Scientist: The target is the BTB domain of human Kelch-like protein 13: CDVTLMPGDTDDAFPVHRVMMASASDYFKAMFTGGMKEQDLMCIKLHGVSKVGLRKIIDFIYTAKLSLNM

The starting antibody Fv is: VH: EVQLVQSGAEVKKPGESLKISCQAFGYTFDLAFYEWIRQMPGQGLEWIGLIFPAISKTNYNENFKGQATLSADKSSSTAYLQWSSLKASDTAMYFCARLGFDFETLEEREYWGQGTMVTVSS VL: DVVMTQTPLSLPVTPGEPASISCTSGQSLLYSGRFNQLHWYLQKPGQSPKLLIYKASNRFSGVPDRFSGSGSGTDFTLKISRVEAEDVGVYFCSQRLANPYTFGQGTKLEIK

Here is the predicted structure of the unmutated complex.
């Protein structure tokens, strides 16, 4: 894991891999690339995103890698 | 529902600057990327750059660095494109687009504004 | 810049018949062995572009299933199984792997 995502409604922390998130989503790719030197944040707070919602997307992205082989 | 409303058409002379706006309605402004793309007459699309207003993160097309400036005003939910020292070849339809993510449906959400026609002529 | 090349540039089609558009990129768009960073857009007359297909083969929400995308790496195809009058417009492929994001020249689909 090389970055931590935090939901907006709690201080929970979800460590993830930038490449895993970026490969699956243009949104996360845009978030993790460009201006990298000053934008190499260890933690990113996702205001307006619930803990439940963030867990769902992380699980989907990491599971979808395995599901694509089925 | 997300709507993006852009400022009206502009007629400019070479050497003048441009500032066009893109106002967002319906969803949280801060948690989306606002992109700018232009379409030259009879030609394809050119990506200019994007901004993430929550942290003012920007990423520019390297070919337009120094010409284009992106900014956002959170209080008015408005993204801006500024273009310095316009040339006739900058005549184009300028679009803004919103890239968001729907955490309930696990889908990218992408919406485009109606476009702003900018004509640069002597 | 990653060059995106579309063929054909003009595509007259009889209603009810299939259509196919090819897009070739100057470099592989497969990101970390997972997903191709290739999208397809339709710009209907007088409108802004709208996303049709993302990550080479995934239909965007609300897009009819007569549209399908395929391909990987450098060669991609958009297919319409049966063209309808509402499908008229210009189709663009686009890459989001590398800065700057780039688009193909466009394919103008017309009903003949």
């Amino acid at each position: 894991c090389d970055v931590t995502l935090m939901p907006g409604d709690t201080d929970d922390a979800f460590p993830v891999h930038r490449v895993m998130m970026a490969s699956a989503s243009d949104y996360f790719k845009a978030m993790f690339t460009g201006g990298m030197k000053e934008q190499d944040l260890m933690c990113i707070k996702l205001h307006g995103v619930s803990k439940v919602g963030l867990r769902k997307i992380i699980d989907f992205i990491y599971t979808a890698k395995l599901s694509l082989n089925m | 529902e997300v709507q993006l409303v852009q400022s009206g058409a502009e007629v400019k002379k070479p050497g003048e600057s441009l500032k066009i706006s893109c106002q967002a309605f319906g969803y949280t402004f801060d948690l989306a990327f606002y992109e700018w793309i232009r379409q030259m007459p009879g030609q394809g699309l050119e990506w200019i750059g994007l901004i993430f207003p929550a942290i003012s993160k920007t990423n520019y097309n390297e070919n337009f660095k120094g010409q284009a400036t992106l900014s956002a005003d959170k209080s008015s939910s408005t993204a801006y494109l500024q273009w310095s020292s316009l040339k006739a070849s900058d005549t184009a339809m300028y679009f803004c687009a919103r890239l968001g993510f729907d955490f309930e449906t696990l889908e990218e959400r992408e919406y485009w504004g109606q476009g702003t026609m900018v004509t640069v002529s002597s | 810049d990653v060059v995106m090349t579309q063929t054909p540039l003009s595509l007259p089609v009889t209603p009810g018949e299939p259509a196919s558009i090819s897009c070739t990129s100057g470099q592989s768009l497969l990101y970390s062995g997972r997903f191709n960073q290739l999208h397809w857009y339709l710009q209907k007359p007088g409108q802004s572009p709208k996303l049709l297909i993302y990550k080479a083969s995934n239909r965007f929400s609300g897009v009819p299933d007569r549209f399908s995308g395929s391909g990987s790496g450098t060669d991609f195809t958009l297919k319409i199984s049966r063209v309808e009058a509402e499908d008229v417009g210009v189709y663009f492929c686009s890459q989001r792997l590398a800065n700057p994001y780039t688009f193909g020249q466009g394919t103008k689909l017309e009903i003949k």

Where does it sit?

Colleague: On a largely helical surface, with a hydrophobic patch around Tyr27, Phe28, Met31 and Ile57 beside the polar Ser23, Ser25, Asp26 and Lys29. Every structure and binding outcome here is a computer prediction, with nothing measured. Numbering runs sequentially along each chain. HC and LC mark the antibody's heavy and light chains, and unmarked residues are the target's. Each step is compared with the parent sequence, the best design so far.

Scientist: LC Ser32, in CDR-L1, only grazes Val19. Would LC S32L disrupt binding?

Colleague: Yes, predicted binding is disrupted, and the complex has no reliable arrangement. Leucine may be too bulky for this spot.

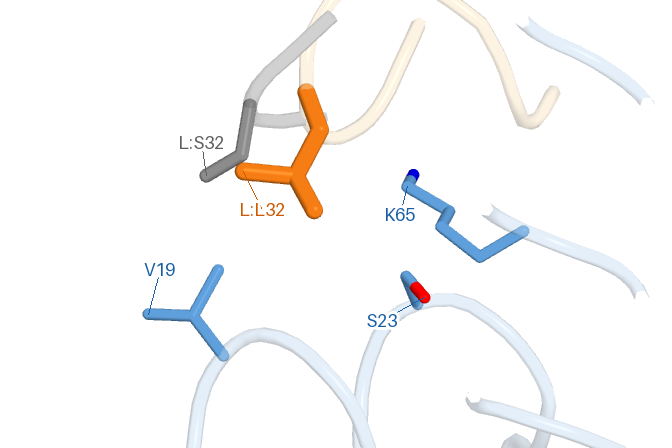
LC S32L near target Val19, Ser23 and Lys65, with the old side chain gray, the new one orange and target residues blue. Only one of the repeated predictions is pictured each time, with dashes for its possible hydrogen bonds; the discussion ignores those that don't recur across predictions.

Scientist: HC Leu99, in CDR-H3, rests against Asp26 and Tyr27. Does HC L99Y improve binding?

Colleague: No, it's predicted to be roughly neutral. The tyrosine keeps Asp26 but loses Tyr27, while LC Arg96 gains a salt bridge to Asp26. Gains and losses may cancel, and the leucine stays.

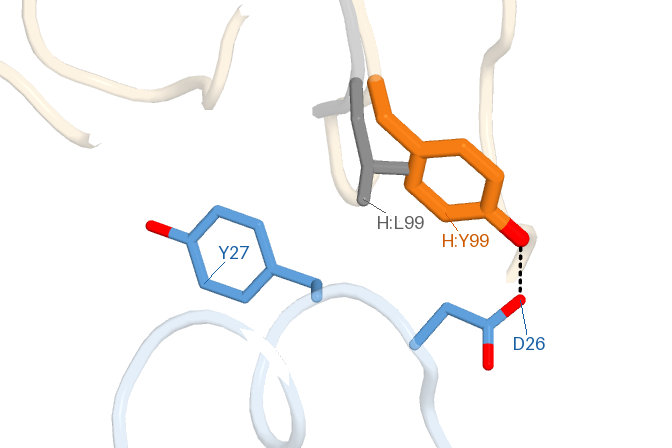
HC L99Y beside target Asp26 and Tyr27.

Scientist: HC Glu108 hydrogen-bonds to Ser25 and the backbone of Asp26 and Tyr27. LC Gln37 bonds to the Ser23 backbone and touches Lys29. How does HC E108P/LC Q37L look?

Colleague: Poor; predicted binding deteriorates, with no dependable placement. Neither new side chain can form hydrogen bonds, a plausible cause, though this pair can't assign the blame.

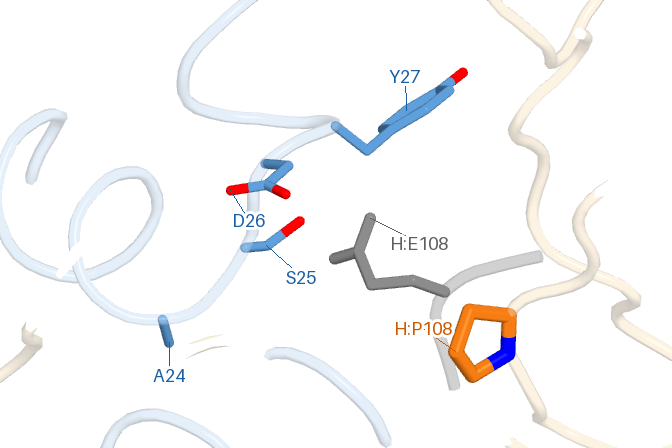
HC E108P laid onto the earlier pose, near target Ser25, Asp26 and Tyr27.

Scientist: LC Arg34 bonds to Ser23 and the Ile61 backbone, close to the like-charged Lys65. LC Phe35 touches Ser23 and Ala24. Would LC R34G/F35Y disrupt binding?

Colleague: Yes, binding is expected to suffer, and the pose is uncertain. Any relief of charge repulsion may be outweighed by losing arginine's bonds, but the added hydroxyl could also matter.

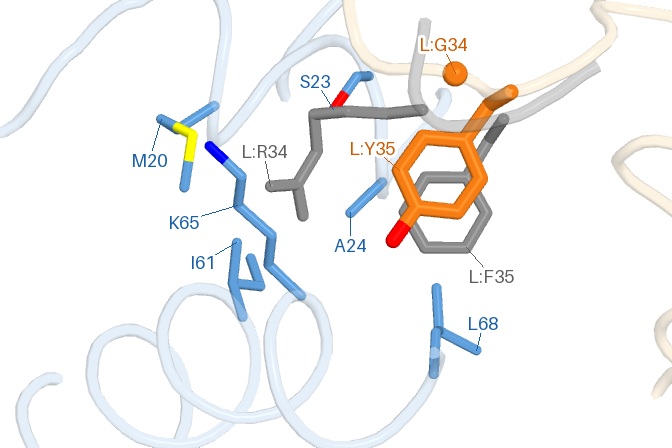
LC R34G/F35Y laid onto the earlier pose, near target Ser23, Ala24, Ile61 and Lys65.

Scientist: HC Lys57, in CDR-H2, touches Met31 and Gln39 and bonds to the Thr33 backbone. Does HC K57I/E108W, which also replaces the glutamate at Ser25, improve binding?

Colleague: No, it makes predicted binding worse, leaving no trustworthy pose. Both changes trade hydrogen-bonding groups for hydrophobic bulk, which probably suits exposed backbone poorly.

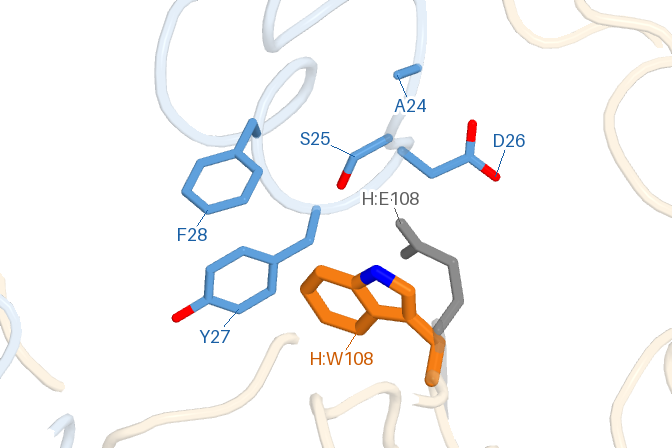
HC E108W laid onto the earlier pose, near target Ser25, Asp26 and Tyr27.

Scientist: LC Tyr31 lies against Ala22 and Ser23. How does HC L99Y/LC Y31K look, with that leucine at Asp26 and Tyr27 replaced too?

Colleague: Poor; modelled binding falls, and the complex doesn't settle. HC L99Y alone is neutral, so suspicion falls on the lysine, which lacks a flat ring to lay against the helix.

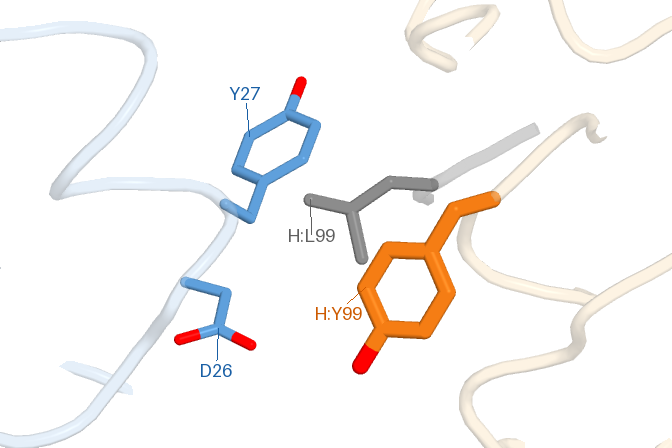
HC L99Y laid onto the earlier pose, beside target Asp26 and Tyr27.

Scientist: HC Leu50 just brushes Ala30. Would HC L50P/LC Y31S, again replacing the ring at Ala22 and Ser23, disrupt binding?

Colleague: Yes, the prediction is worse, with no clear pose. Serine gives up the ring's surface, and proline could distort the strand leading into CDR-H2. Either might be responsible.

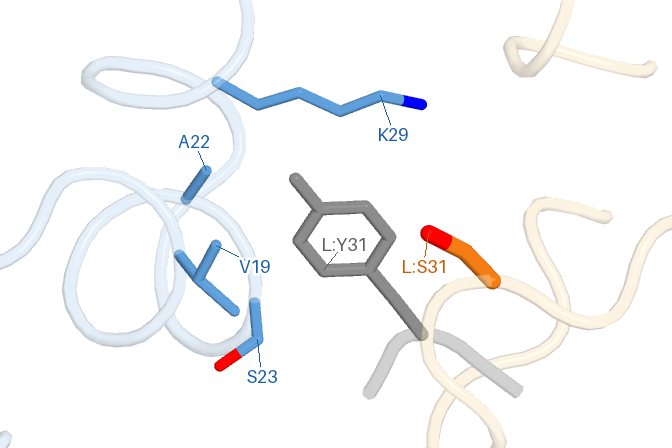
LC Y31S near target Ala22, Ser23 and Lys29.

Scientist: LC Leu97, in CDR-L3, bonds to Lys29 through its own backbone, and LC Gln37 meets Ser23 and Lys29. Does LC Q37L/L97A improve binding?

Colleague: No, it comes out about even in the prediction, so neither is kept. LC Leu37 still touches Lys29, but LC Ala97 hardly does. LC Lys55 swaps its Asp26 salt bridge for a bond to the Ala24 backbone, perhaps offsetting some of the loss.

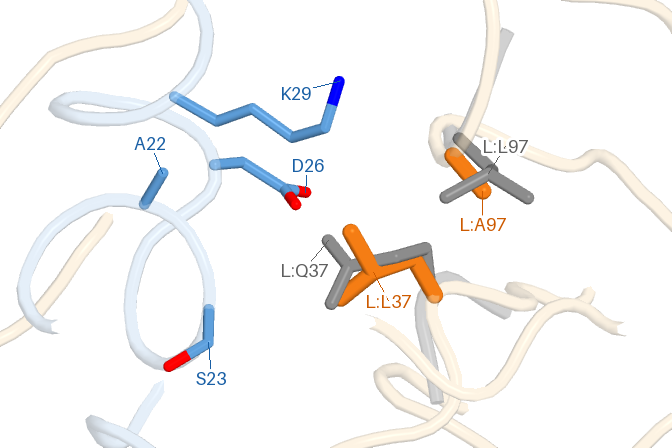
LC Q37L/L97A near target Ser23, Asp26 and Lys29.

Scientist: Neither HC Phe29, in CDR-H1, nor HC Glu107, in CDR-H3, has a lasting target contact. How does HC F29Y/E107R look?

Colleague: Promising: predicted binding improves, and both enter the parent sequence. HC Arg107 reaches Asn69 and bonds to the Met70 backbone, while HC Phe101 and HC Glu108 pick up Leu68. HC Tyr29 has no steady contact in this model. Reaching the end of the target chain may help, but the two changes aren't separated.

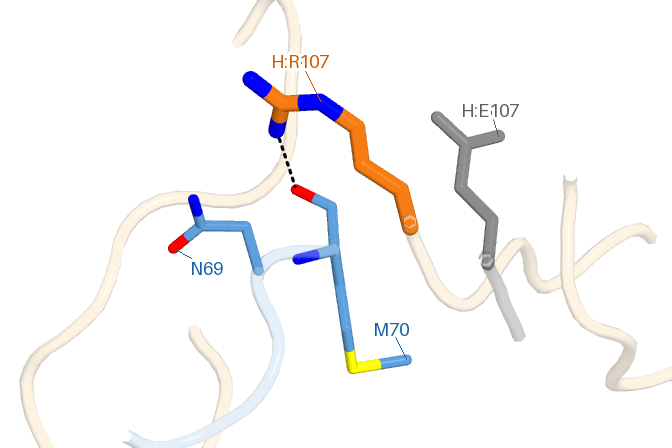
HC E107R beside target Asn69 and Met70.

Scientist: HC Glu108 keeps its bonds to Ser25, Asp26 and Tyr27, and now also pairs backbone to backbone with Asn69. Would HC E108P alone disrupt binding?

Colleague: Yes, severely in the prediction, and no credible pose remains. The glutamate seems to cap the start of a helix, where backbone NH groups need an acceptor. That would outweigh its proximity to the acidic Asp26, and neither proline nor tryptophan can do it.

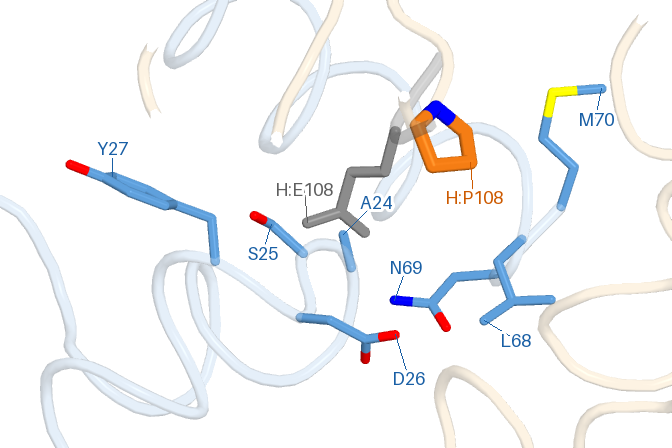
HC E108P near target Ser25, Asp26, Tyr27 and Asn69.

Scientist: In this parent, LC Gln37 only touches Lys29. Does LC Q37L alone improve binding?

Colleague: Yes, by the prediction, and it's carried forward. Leucine keeps the Lys29 contact, and LC Lys55 gains bonds to Ser67 and the Ser23 backbone, though LC Arg34 loses its Ser23 bond. With glutamine's own bond already gone, leucine may suit lysine's hydrocarbon stem at little cost. Its earlier pairings had different partners and a different parent.

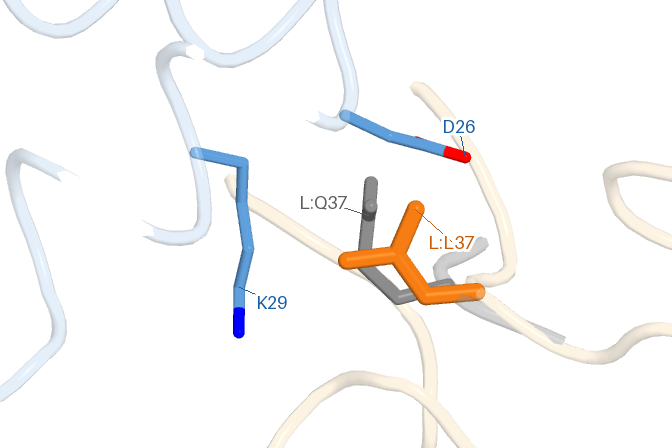
LC Q37L near target Asp26 and Lys29.

Scientist: LC Tyr31 now spans Ala22, Ser23 and Lys29. How does LC Y31R look?

Colleague: Very poor; predicted binding drops sharply. Arginine retains only Lys29, a like charge, and heavy-chain contacts with Phe28, Leu46 and Val49 disappear. Together with the lysine and serine variants, this suggests the ring helps seat the whole antibody.

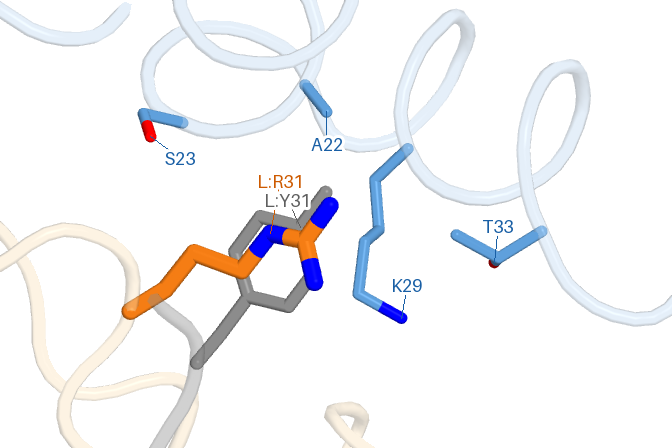
LC Y31R near target Ala22, Ser23 and Lys29.

Scientist: LC Ser32 lightly touches Val19 and Ser23. Would LC S32G disrupt binding?

Colleague: No, it enhances predicted binding and joins the parent sequence. Glycine makes no steady contact itself. HC Phe101 shifts from Leu68 to Ile61, and HC Arg107 from Asn69 to Phe60. Given leucine's result here, less bulk or a freer backbone may let the loop settle.

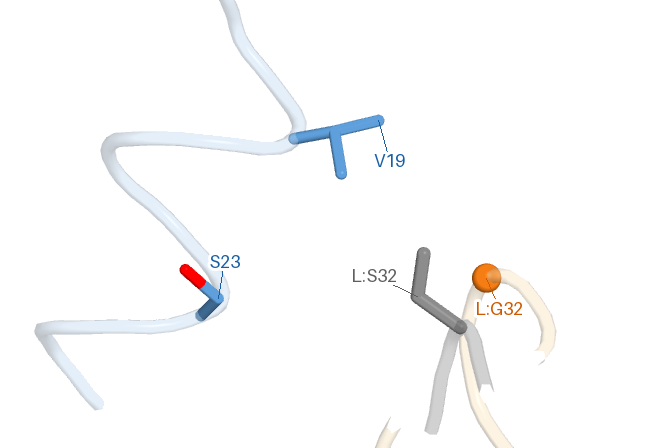
LC S32G near target Val19 and Ser23.

Scientist: HC Phe101 sits among Tyr27, Phe28, Ile57 and Ile61. Does HC F101P improve binding?

Colleague: No, computed binding gets worse. Proline holds Tyr27 and Ile57 and adds Leu68, but loses Phe28 and Ile61. HC Tyr29, which by now reaches the target, loses Val49, Gly53 and Leu54. The hydrophobic patch probably needs the larger ring, and proline may also reshape the loop.

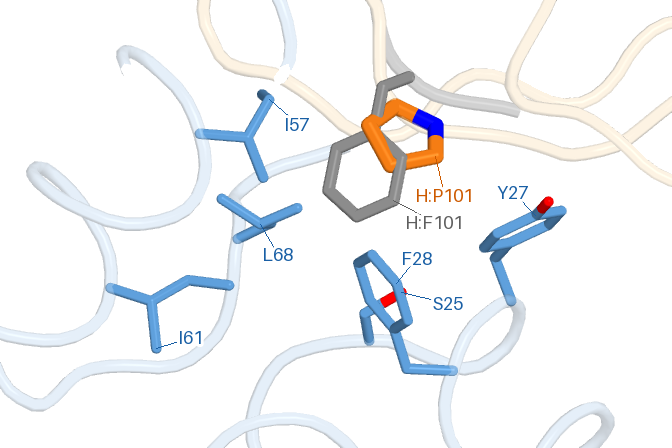
HC F101P among target Tyr27, Phe28, Ile57, Ile61 and Leu68.

Scientist: HC Phe52, in CDR-H2, covers Tyr27, Ala30 and Met31. How does HC F52V look?

Colleague: Poor; expected binding weakens. Valine keeps Tyr27 and Ala30 but appears too short for Met31. Neighbors make new contacts with Asp26 and Ala30, while CDR-H1 loses some hold on Phe28, Val49 and Ile57.

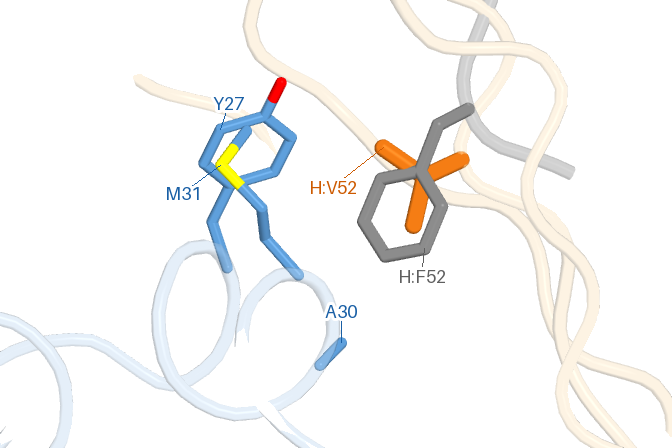
HC F52V beside target Tyr27, Ala30 and Met31.

Scientist: LC Leu37 leans on Lys29. Would LC L37M disrupt binding?

Colleague: No, predicted binding looks undisturbed. Methionine makes the same contact, so either nonpolar side chain seems adequate. Leucine remains.

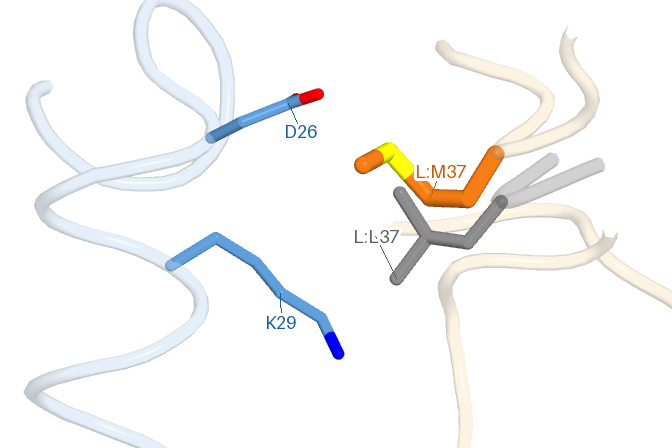
LC L37M near target Asp26 and Lys29.

Scientist: HC Phe103 now touches only Gly53, and LC Phe35 only Ser23. Does HC F103I/LC F35L improve binding?

Colleague: Yes, the model favors it, and both are kept. HC Ile103 meets Ile57 as well as Gly53, and LC Leu35 preserves the Ser23 contact. Smaller aliphatic groups may fit these helix surfaces more closely, though neither change is tested alone.

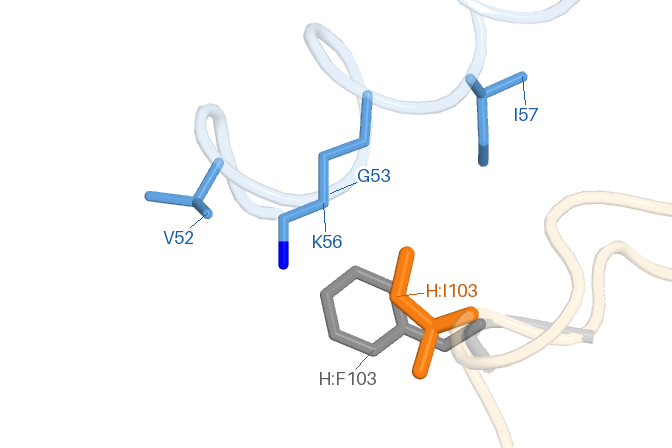
HC F103I near target Gly53, Lys56 and Ile57.

Scientist: HC Tyr29 lies against Val49, Gly53 and Ile57 and bonds to the backbone of Ser50 and Leu54. HC Ala32 skims Tyr27. How does HC Y29N/A32M look?

Colleague: Very poor; predicted binding deteriorates greatly. HC Asn29 has no lasting contact, and HC Met32 still only skims Tyr27. The heavy chain also loses contacts with Leu46, despite a new salt bridge from HC Lys57 to Asp40. Losing the tyrosine is the likelier cause, though methionine may contribute.

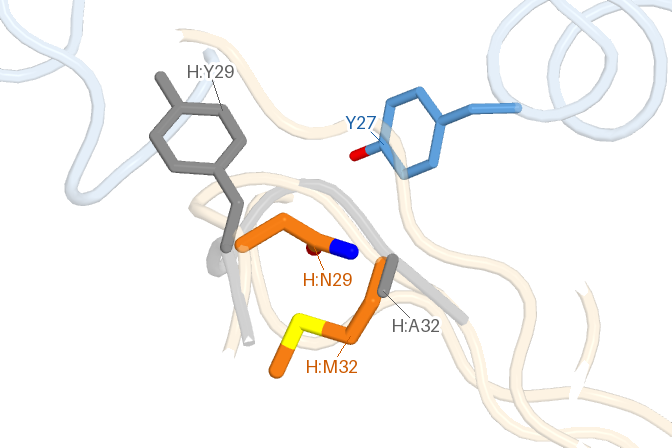
HC Y29N/A32M near target Tyr27, with the old binder laid onto the new pose.

Scientist: Which design comes out best overall?

Colleague: The one carrying HC F29Y/F103I/E107R and LC S32G/F35L/Q37L. It has a confidently modelled interface and is predicted to bind far better than the start: VH: EVQLVQSGAEVKKPGESLKISCQAFGYTYDLAFYEWIRQMPGQGLEWIGLIFPAISKTNYNENFKGQATLSADKSSSTAYLQWSSLKASDTAMYFCARLGFDIETLREREYWGQGTMVTVSS VL: DVVMTQTPLSLPVTPGEPASISCTSGQSLLYGGRLNLLHWYLQKPGQSPKLLIYKASNRFSGVPDRFSGSGSGTDFTLKISRVEAEDVGVYFCSQRLANPYTFGQGTKLEIK

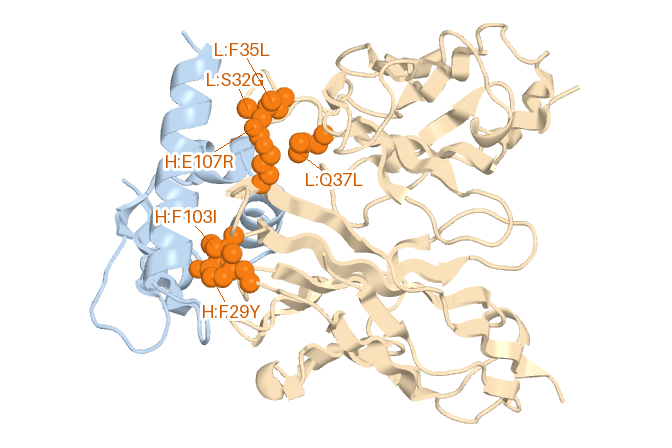
The whole final complex, with the target pale blue, the binder pale orange and side chains that differ from the start as orange spheres.

Scientist: So what does this target want from a binder?

Colleague: The predictions favor broad hydrophobic coverage, with rings at HC Phe101 for Tyr27, Phe28 and Ile57, and at HC Phe52 for Tyr27 and Met31. They favor HC Tyr29 near Val49 and Gly53, where it combines packing with backbone hydrogen bonds, and LC Tyr31 against Ala22 and Lys29. The key polar anchor appears to be HC Glu108, accepting hydrogen bonds from Ser25 to Tyr27.

Around that core, they favor glycine at LC 32 and leucine or methionine at LC 37. HC Arg107, HC Ile103 and LC Leu35 belong to favorable pairs, without individual proof. They argue against bulk at LC 32, positive charge at LC 31, shrinking the central rings, proline at HC 101 or HC 108, and giving up the glutamate's hydrogen bonds.